Student: The target is the putative oxidoreductase DltE: MINVTSGLAFVPYTKVPVYSATKAFFHSFTLSLQYLLQSKNIEVIEIIPPALNTDLGGKGLHDAAPPVSDFIQAIFNQLQAGKTELTFSFSEVLVKANPEELKSAFQRLNPS

The starting minibinder is: SEREKRALVRVGLNFTRGLTRSNGNTYLLRRLERVRRSDLSSEEKLIAINSILRMAQAYAFFLENGEYPGFF

Predicted complex (target, then binder):
């Protein structure tokens, strides 16, 4: 089972509050699935893609999307390393962020 | 444990139902009710709910933004 969540699970985008909230739920739900389905030999892998290269973040978070080939290679390398939480680019930054860094990321994504 | 899996099934059903009701998506609501009433295992129910939730998330983005989310 492969679940695609989002950096929006960590830093919501207030212009899509329902979508952002669903990603936060889905991330937590995925962590529970990973634990509870382990005994049935069902592997649950979470892919946390970076912020979209589109209008999701507005200006300043976005447009230099890495090549799809770089993303695929990074996912493959992490799978081979036995990881079950797979990140790339900005999503790697978000999953490692402390609470102050997440607050700063929120303010940048949702400026006044 | 099986108790914890059933609890996760319950919360997954309730969250997804709330989302699909607010979206007005009667197709996903019917699919979700079929899963709820089934005699599937807890694991099979979790897999089905997971799939329906992903579709409901994409539809929620469409309703909020006027287009479906891109690849990511």
């Amino acid at each position: 089972m492969i679940n695609v969540t989002s950096g929006l699970a960590f830093v919501p985008y207030t212009k899509v509050p329902v979508y952002s909230a669903t990603k936060a739920f889905f991330h937590s739900f995925t962590l529970s699935l990973q634990y509870l389905l382990q005994s049935k030999n069902i592997e649950v892998i979470e892919i946390i893609p970076p912020a979209l290269n589109t209008d999701l973040g507005g200006k300043g978070l976005h447009d230099a999307a890495p090549p799809v080939s770089d993303f695929i290679q990074a996912i493959f390398n992490q799978l081979q390393a036995g990881k079950t939480e797979l990140t790339f680019s900005f999503s790697e930054v978000l999953v490692k962020a402390n609470p102050e860094e997440l607050k700063s990321a929120f303010q940048r994504l949702n400026p006044s | 444990s099986e108790r914890e899996k059933r609890a996760l099934v319950r919360v997954g059903l309730n969250f997804t139902r709330g989302l699909t009701r607010s979206n007005g998506n009667t197709y996903l609501l019917r699919r979700l009710e079929r899963v709820r009433r089934s005699d599937l295992s807890s694991e099979e129910k979790l897999i089905a709910i997971n799939s329906i939730l992903r579709m409901a998330q994409a539809y929620a983005f469409f309703l909020e933004n006027g287009e479906y989310p891109g690849f990511f």

Where do they meet?

Tutor: The binder's first and third helices lie across a largely hydrophobic, helical surface. The target's F25, F26 and F29 form the middle, with V18, Y19 and T22 toward one end and L36, L37 and K40 toward the other. All structures and binding outcomes here are computed predictions, not measurements.

Student: If A60Q is made in the third helix, would you expect a stronger or weaker binder?

Tutor: Neither; it is predicted to be comparable. The binder's A60 only grazes the target's V18. Glutamine reaches both V18 and Y19, but the binder's Q57 and P69 each lose some packing, which may offset that. The start remains the running best.

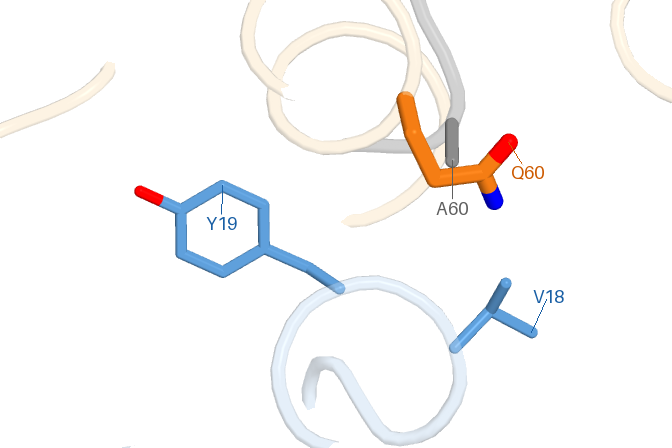
A60Q beside the target's V18 and Y19, with the old side chain gray, the new one orange and target residues blue. Each close-up shows one of several predicted models, with close polar atoms joined by dashes; the text follows the consensus of the predictions, so the two can differ.

Student: Would you rate E43K as positive, negative or null for predicted affinity?

Tutor: Negative, most likely. This third-helix glutamate rests against the target's L37 and K40. Lysine keeps L37 but leaves K40 for I42, plausibly because the positive charges repel. E43 stays.

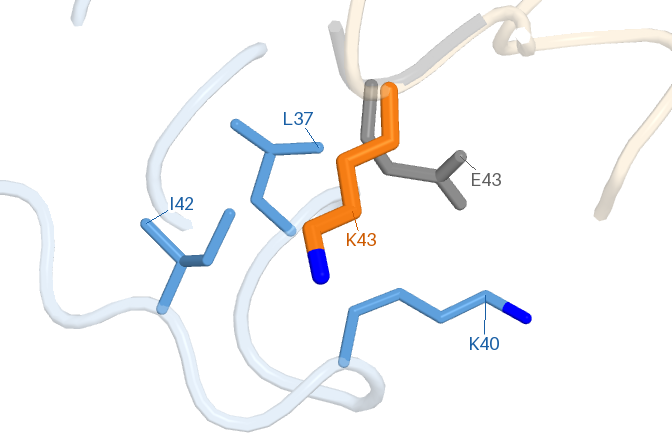
E43K with the target's L37, K40 and I42.

Student: Is binding gained or reduced with L8N, R54F and E64W together?

Tutor: Greatly reduced, in the prediction. The binder's L8 normally nestles among the target's F29, S32, L33 and L36, its R54 lies on F26, and its E64 hydrogen-bonds to the backbone of V18 and Y19. The new design cannot be placed reliably and is dropped. Losing hydrophobic packing or backbone bonds could matter, but no single swap can be blamed.

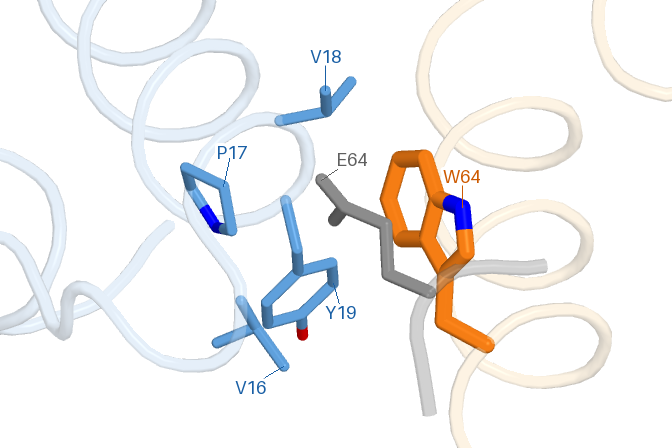
E64W with the target's V16, P17, V18 and Y19.

Student: How does P69Y look for binding?

Tutor: Unremarkable, with predicted binding about unchanged. Proline in the binder's tail loop leans on the target's Y19, while tyrosine finds no lasting partner. That contact seems dispensable, and the running best stands.

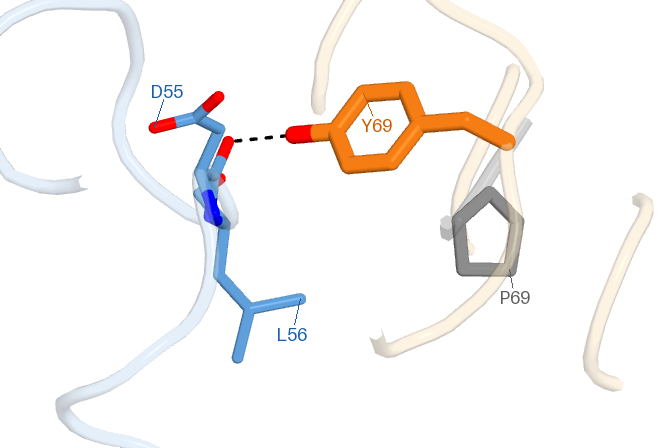
P69Y near the target's D55 and L56, with the old binder laid onto the new pose.

Student: Would R54Q tighten or loosen the grip on the target?

Tutor: Tighten it greatly, by prediction. Both side chains reach from the third helix to the target's F26, but glutamine also hydrogen-bonds to the backbone of strand residues I2 and V4. Its compact amide can both donate and accept bonds, which probably suits this strand better than a long, charged arginine. This design becomes the running best.

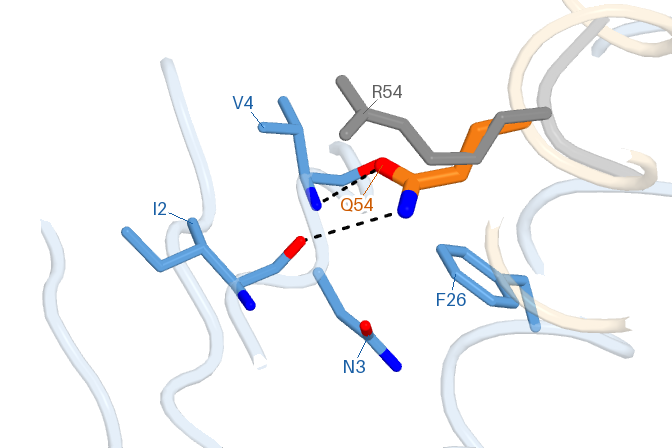
R54Q with the target's I2, N3, V4 and F26.

Student: If N50S is added, would you call the result stronger or weaker?

Tutor: Stronger, as modelled. The binder's N50, a turn from Q54, touches the target's M1 and F26 and hydrogen-bonds to N3. Serine keeps only F26. Elsewhere, the binder's Q54 loses its bond to I2, and its F72 reaches the target's V68. These contacts don't readily explain the gain, but S50 is carried forward.

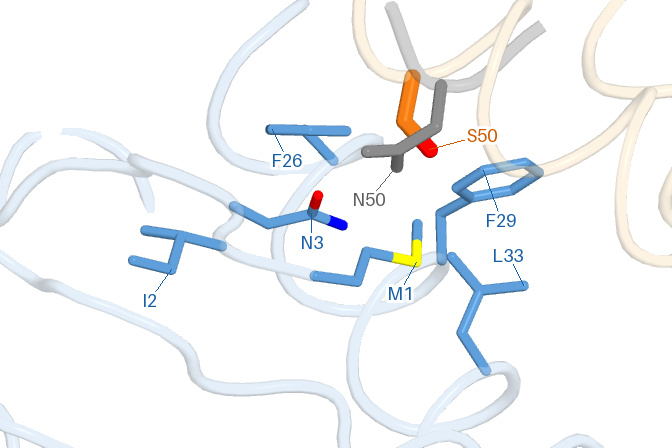
N50S with the target's M1, N3, F26 and F29.

Student: How would you rate G70S for affinity?

Tutor: Null, most likely, in the prediction. The tail's glycine has no stable contact, whereas serine hydrogen-bonds to the target's N53. Such a bond may do little more than replace one to water. The swap isn't kept.

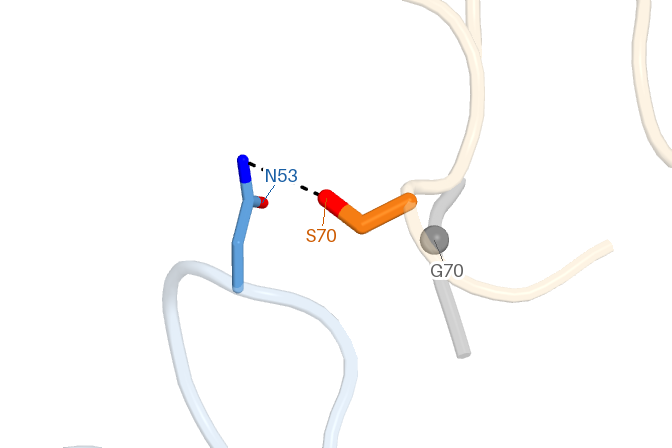
G70S beside the target's N53.

Student: Is binding gained or reduced with E4R?

Tutor: Neither; it is predicted to stay about level. Either side chain lies against the target's L36 from the start of the first helix, so charge seems unimportant here. E4 remains.

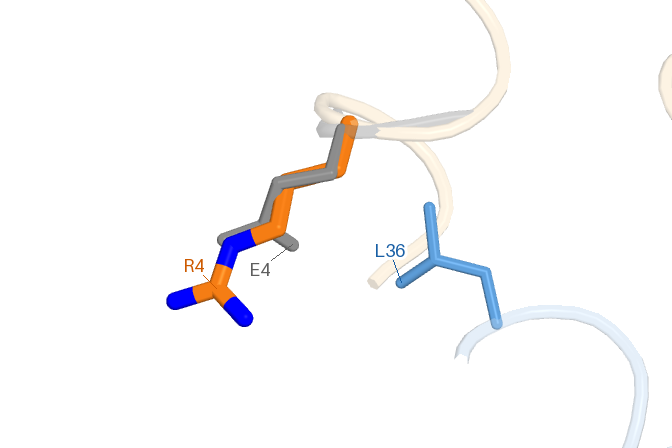
E4R beside the target's L36.

Student: How does G12L look?

Tutor: Very poor; predicted binding deteriorates sharply. This first-helix glycine just brushes the target's F25 and F29. Leucine packs against both, but the binder's E4 and K5 lose the target's L36, and its L8 loses S32. The added bulk probably props the helix away from the surface, so glycine stays.

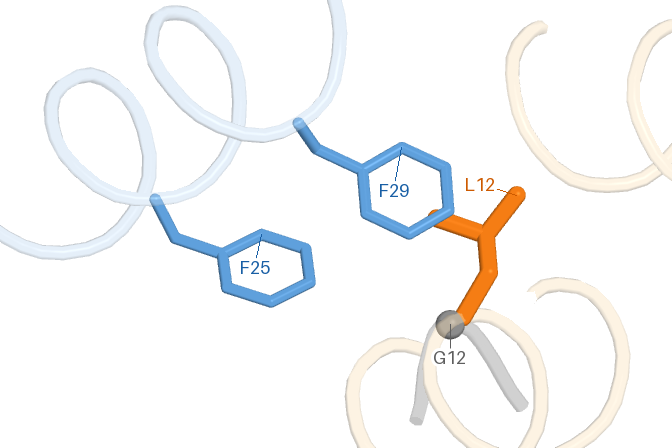
G12L with the target's F25 and F29.

Student: Would L19Q tighten or loosen the grip?

Tutor: Loosen it, the prediction says. The binder's L19, farther along the first helix, sits against the target's T22, while glutamine only skims V18 and T22. The binder's E64 also loses its packing with V16 and its bond to the backbone of Y19. A nonpolar side chain may help seat this end, and leucine is retained.

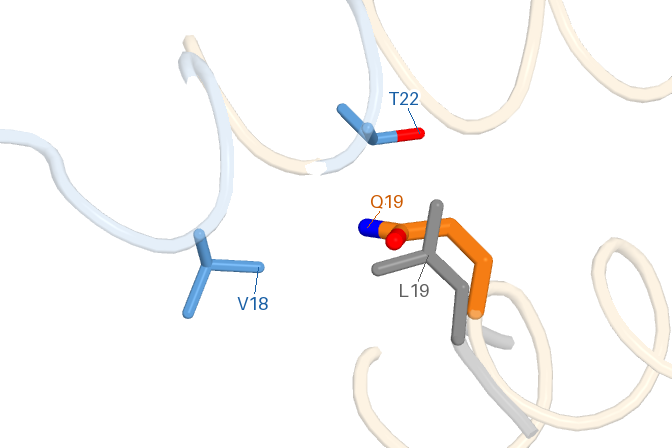
L19Q with the target's V18 and T22.

Student: If E4P, K5R and F72L are made together, is the binder stronger or weaker?

Tutor: Far weaker, as computed. In the running best, E4 and K5 touch the target's L36, while F72 touches V68 and shares a backbone hydrogen bond with L52. No trustworthy arrangement emerges for the new design, which is set aside. Proline might disturb the first helix, but the swaps' effects aren't separated here.

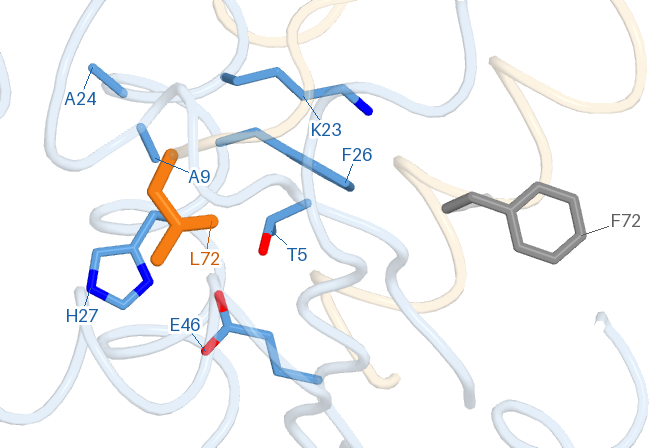
F72L with the variant laid onto the earlier design's pose, near target residues including K23, F26 and H27.

Student: How would you rate F72L alone?

Tutor: Most likely null for predicted affinity. Leucine gives up the tail's contacts with the target's L52 and V68, but the binder's F71 takes over at V68. So this swap alone doesn't account for the previous loss. The running best keeps F72.

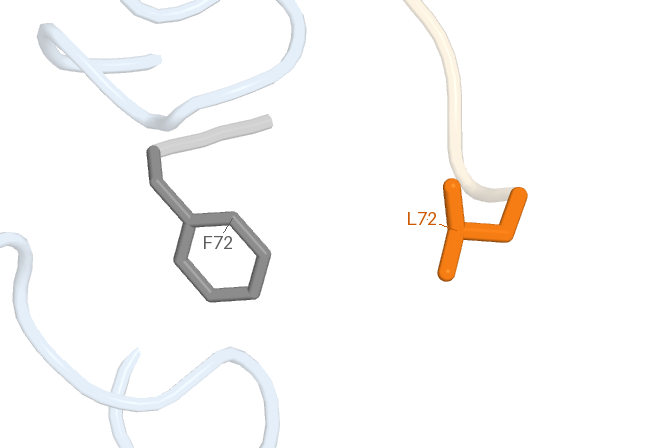
F72L, with the old binder laid onto the new pose.

Student: Is binding gained or reduced with E4G?

Tutor: Neither, by prediction. Glycine scarcely reaches the target's L36, where glutamate rests. Together with E4R, this suggests the side chain contributes little, though it doesn't tell us how proline affects the backbone. Nothing is carried forward.

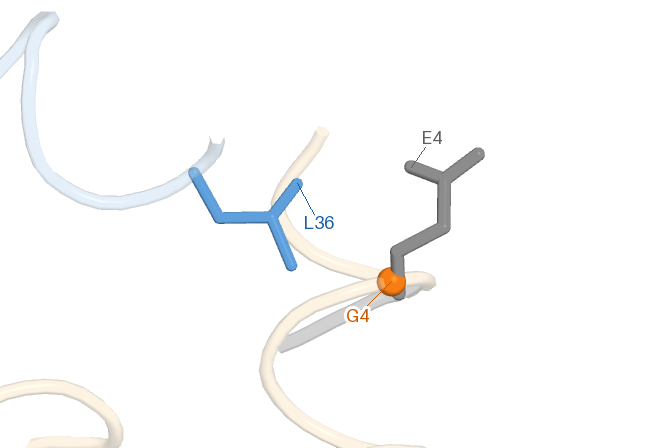
E4G beside the target's L36.

Student: How do E2D, K5L and A60Q look together?

Tutor: Promising: predicted binding improves. The binder's E2 has no regular partner, but D2 forms a salt bridge with the target's K40. The binder's K5 touches L36 while holding a positive charge near K40; leucine removes that charge and covers L36, L37 and K40. The binder's E43 also gains a salt bridge to K40, and Q60 again reaches the target's V18 and Y19.

A60Q alone makes little difference in the starting design, so better matching around K40 is a plausible cause, though no swap is isolated here. All three join the running best.

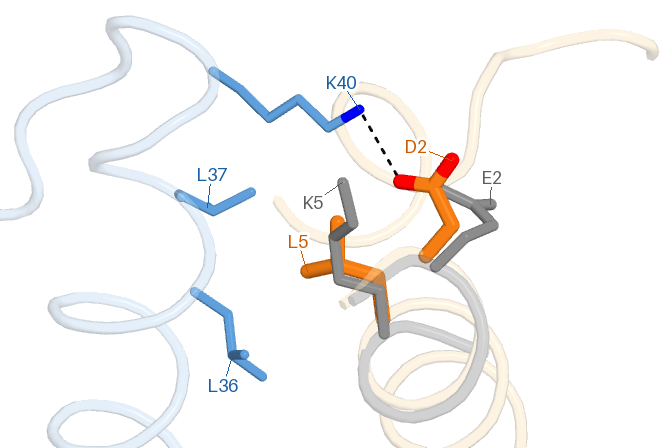
K5L and E2D with the target's L36, L37 and K40.

Student: Would L53N tighten or loosen the grip?

Tutor: It is expected to loosen it. This third-helix leucine spans the target's F25 and F26. Asparagine keeps only F26, and the binder's V11 loses F25 too. A small polar amide is probably a poor cover for these aromatic rings, so L53 stays.

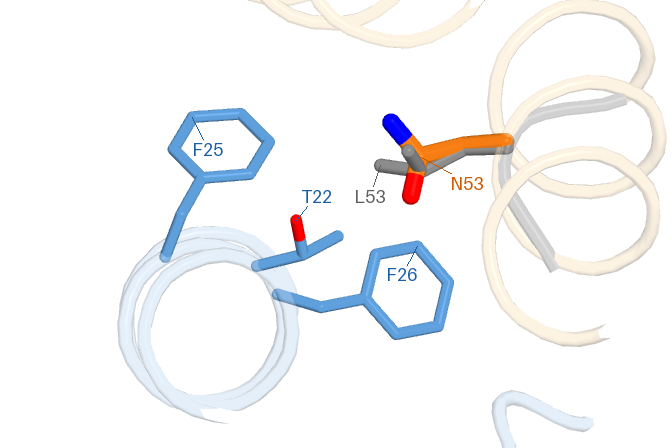
L53N with the target's T22, F25 and F26.

Student: With L46D, I47F and Q57H in the third helix, would you call the result stronger or weaker?

Tutor: Much weaker, as modelled. The binder's L46 touches the target's F29 and L33, while aspartate keeps only L33. Position 47 meets the target's M1 either way, and H57 preserves glutamine's hydrogen bonds to T22 and K23 while adding contact with F26. A charge on the hydrophobic patch is the likeliest culprit, but that is an inference. None is kept.

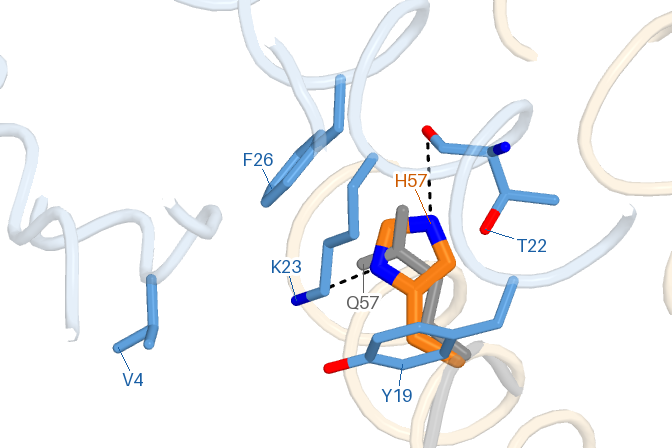
Q57H with the target's V4, Y19, T22, K23 and F26.

Student: Is F61A positive, negative or null for affinity?

Tutor: Null, most likely, in the prediction. This third-helix phenylalanine touches the target's V16, Y19 and L52, and alanine retains just Y19. The contacts don't explain why losing the ring costs so little. The running best is unchanged.

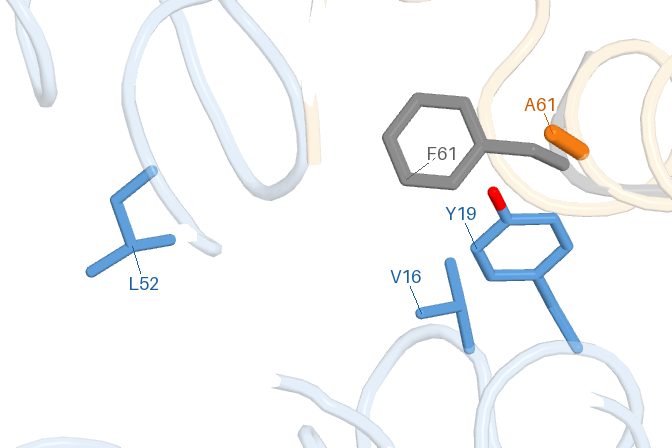
F61A with the target's V16, Y19 and L52.

Student: Which design is best overall?

Tutor: The one carrying E2D, K5L, N50S, R54Q and A60Q, which has a confidently modelled interface and is predicted to bind far better than the start: SDRELRALVRVGLNFTRGLTRSNGNTYLLRRLERVRRSDLSSEEKLIAISSILQMAQAYQFFLENGEYPGFF

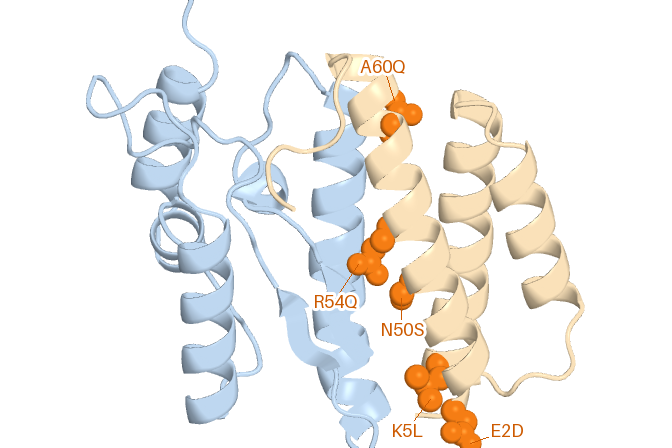
The whole final complex, with the target pale blue, the binder pale orange and side chains that differ from the start as orange spheres.

Student: What does this target want from a binder?

Tutor: The predictions favor nonpolar cover for the target's helical face from T22 to L37. Single swaps support the binder's L19 and L53, while evidence for its L5, L8 and L46 comes from combined swaps. At binder position 12, they favor leaving room with glycine.

Among polar residues, they most clearly favor the binder's Q54, which bonds to the target's strand backbone, with serine nearby at 50. The binder's Q57 and E64 supply further hydrogen bonds, though neither is swapped alone. Around the target's K40, the favored design has acidic residues at binder positions 2 and 43.

They disfavor positive charge near K40, bulk at binder position 12 and polar replacements for the interface leucines. Swaps at binder position 61, in the tail, or to arginine or glycine at 4 change little on their own, so an added contact is not enough reason to expect tighter binding.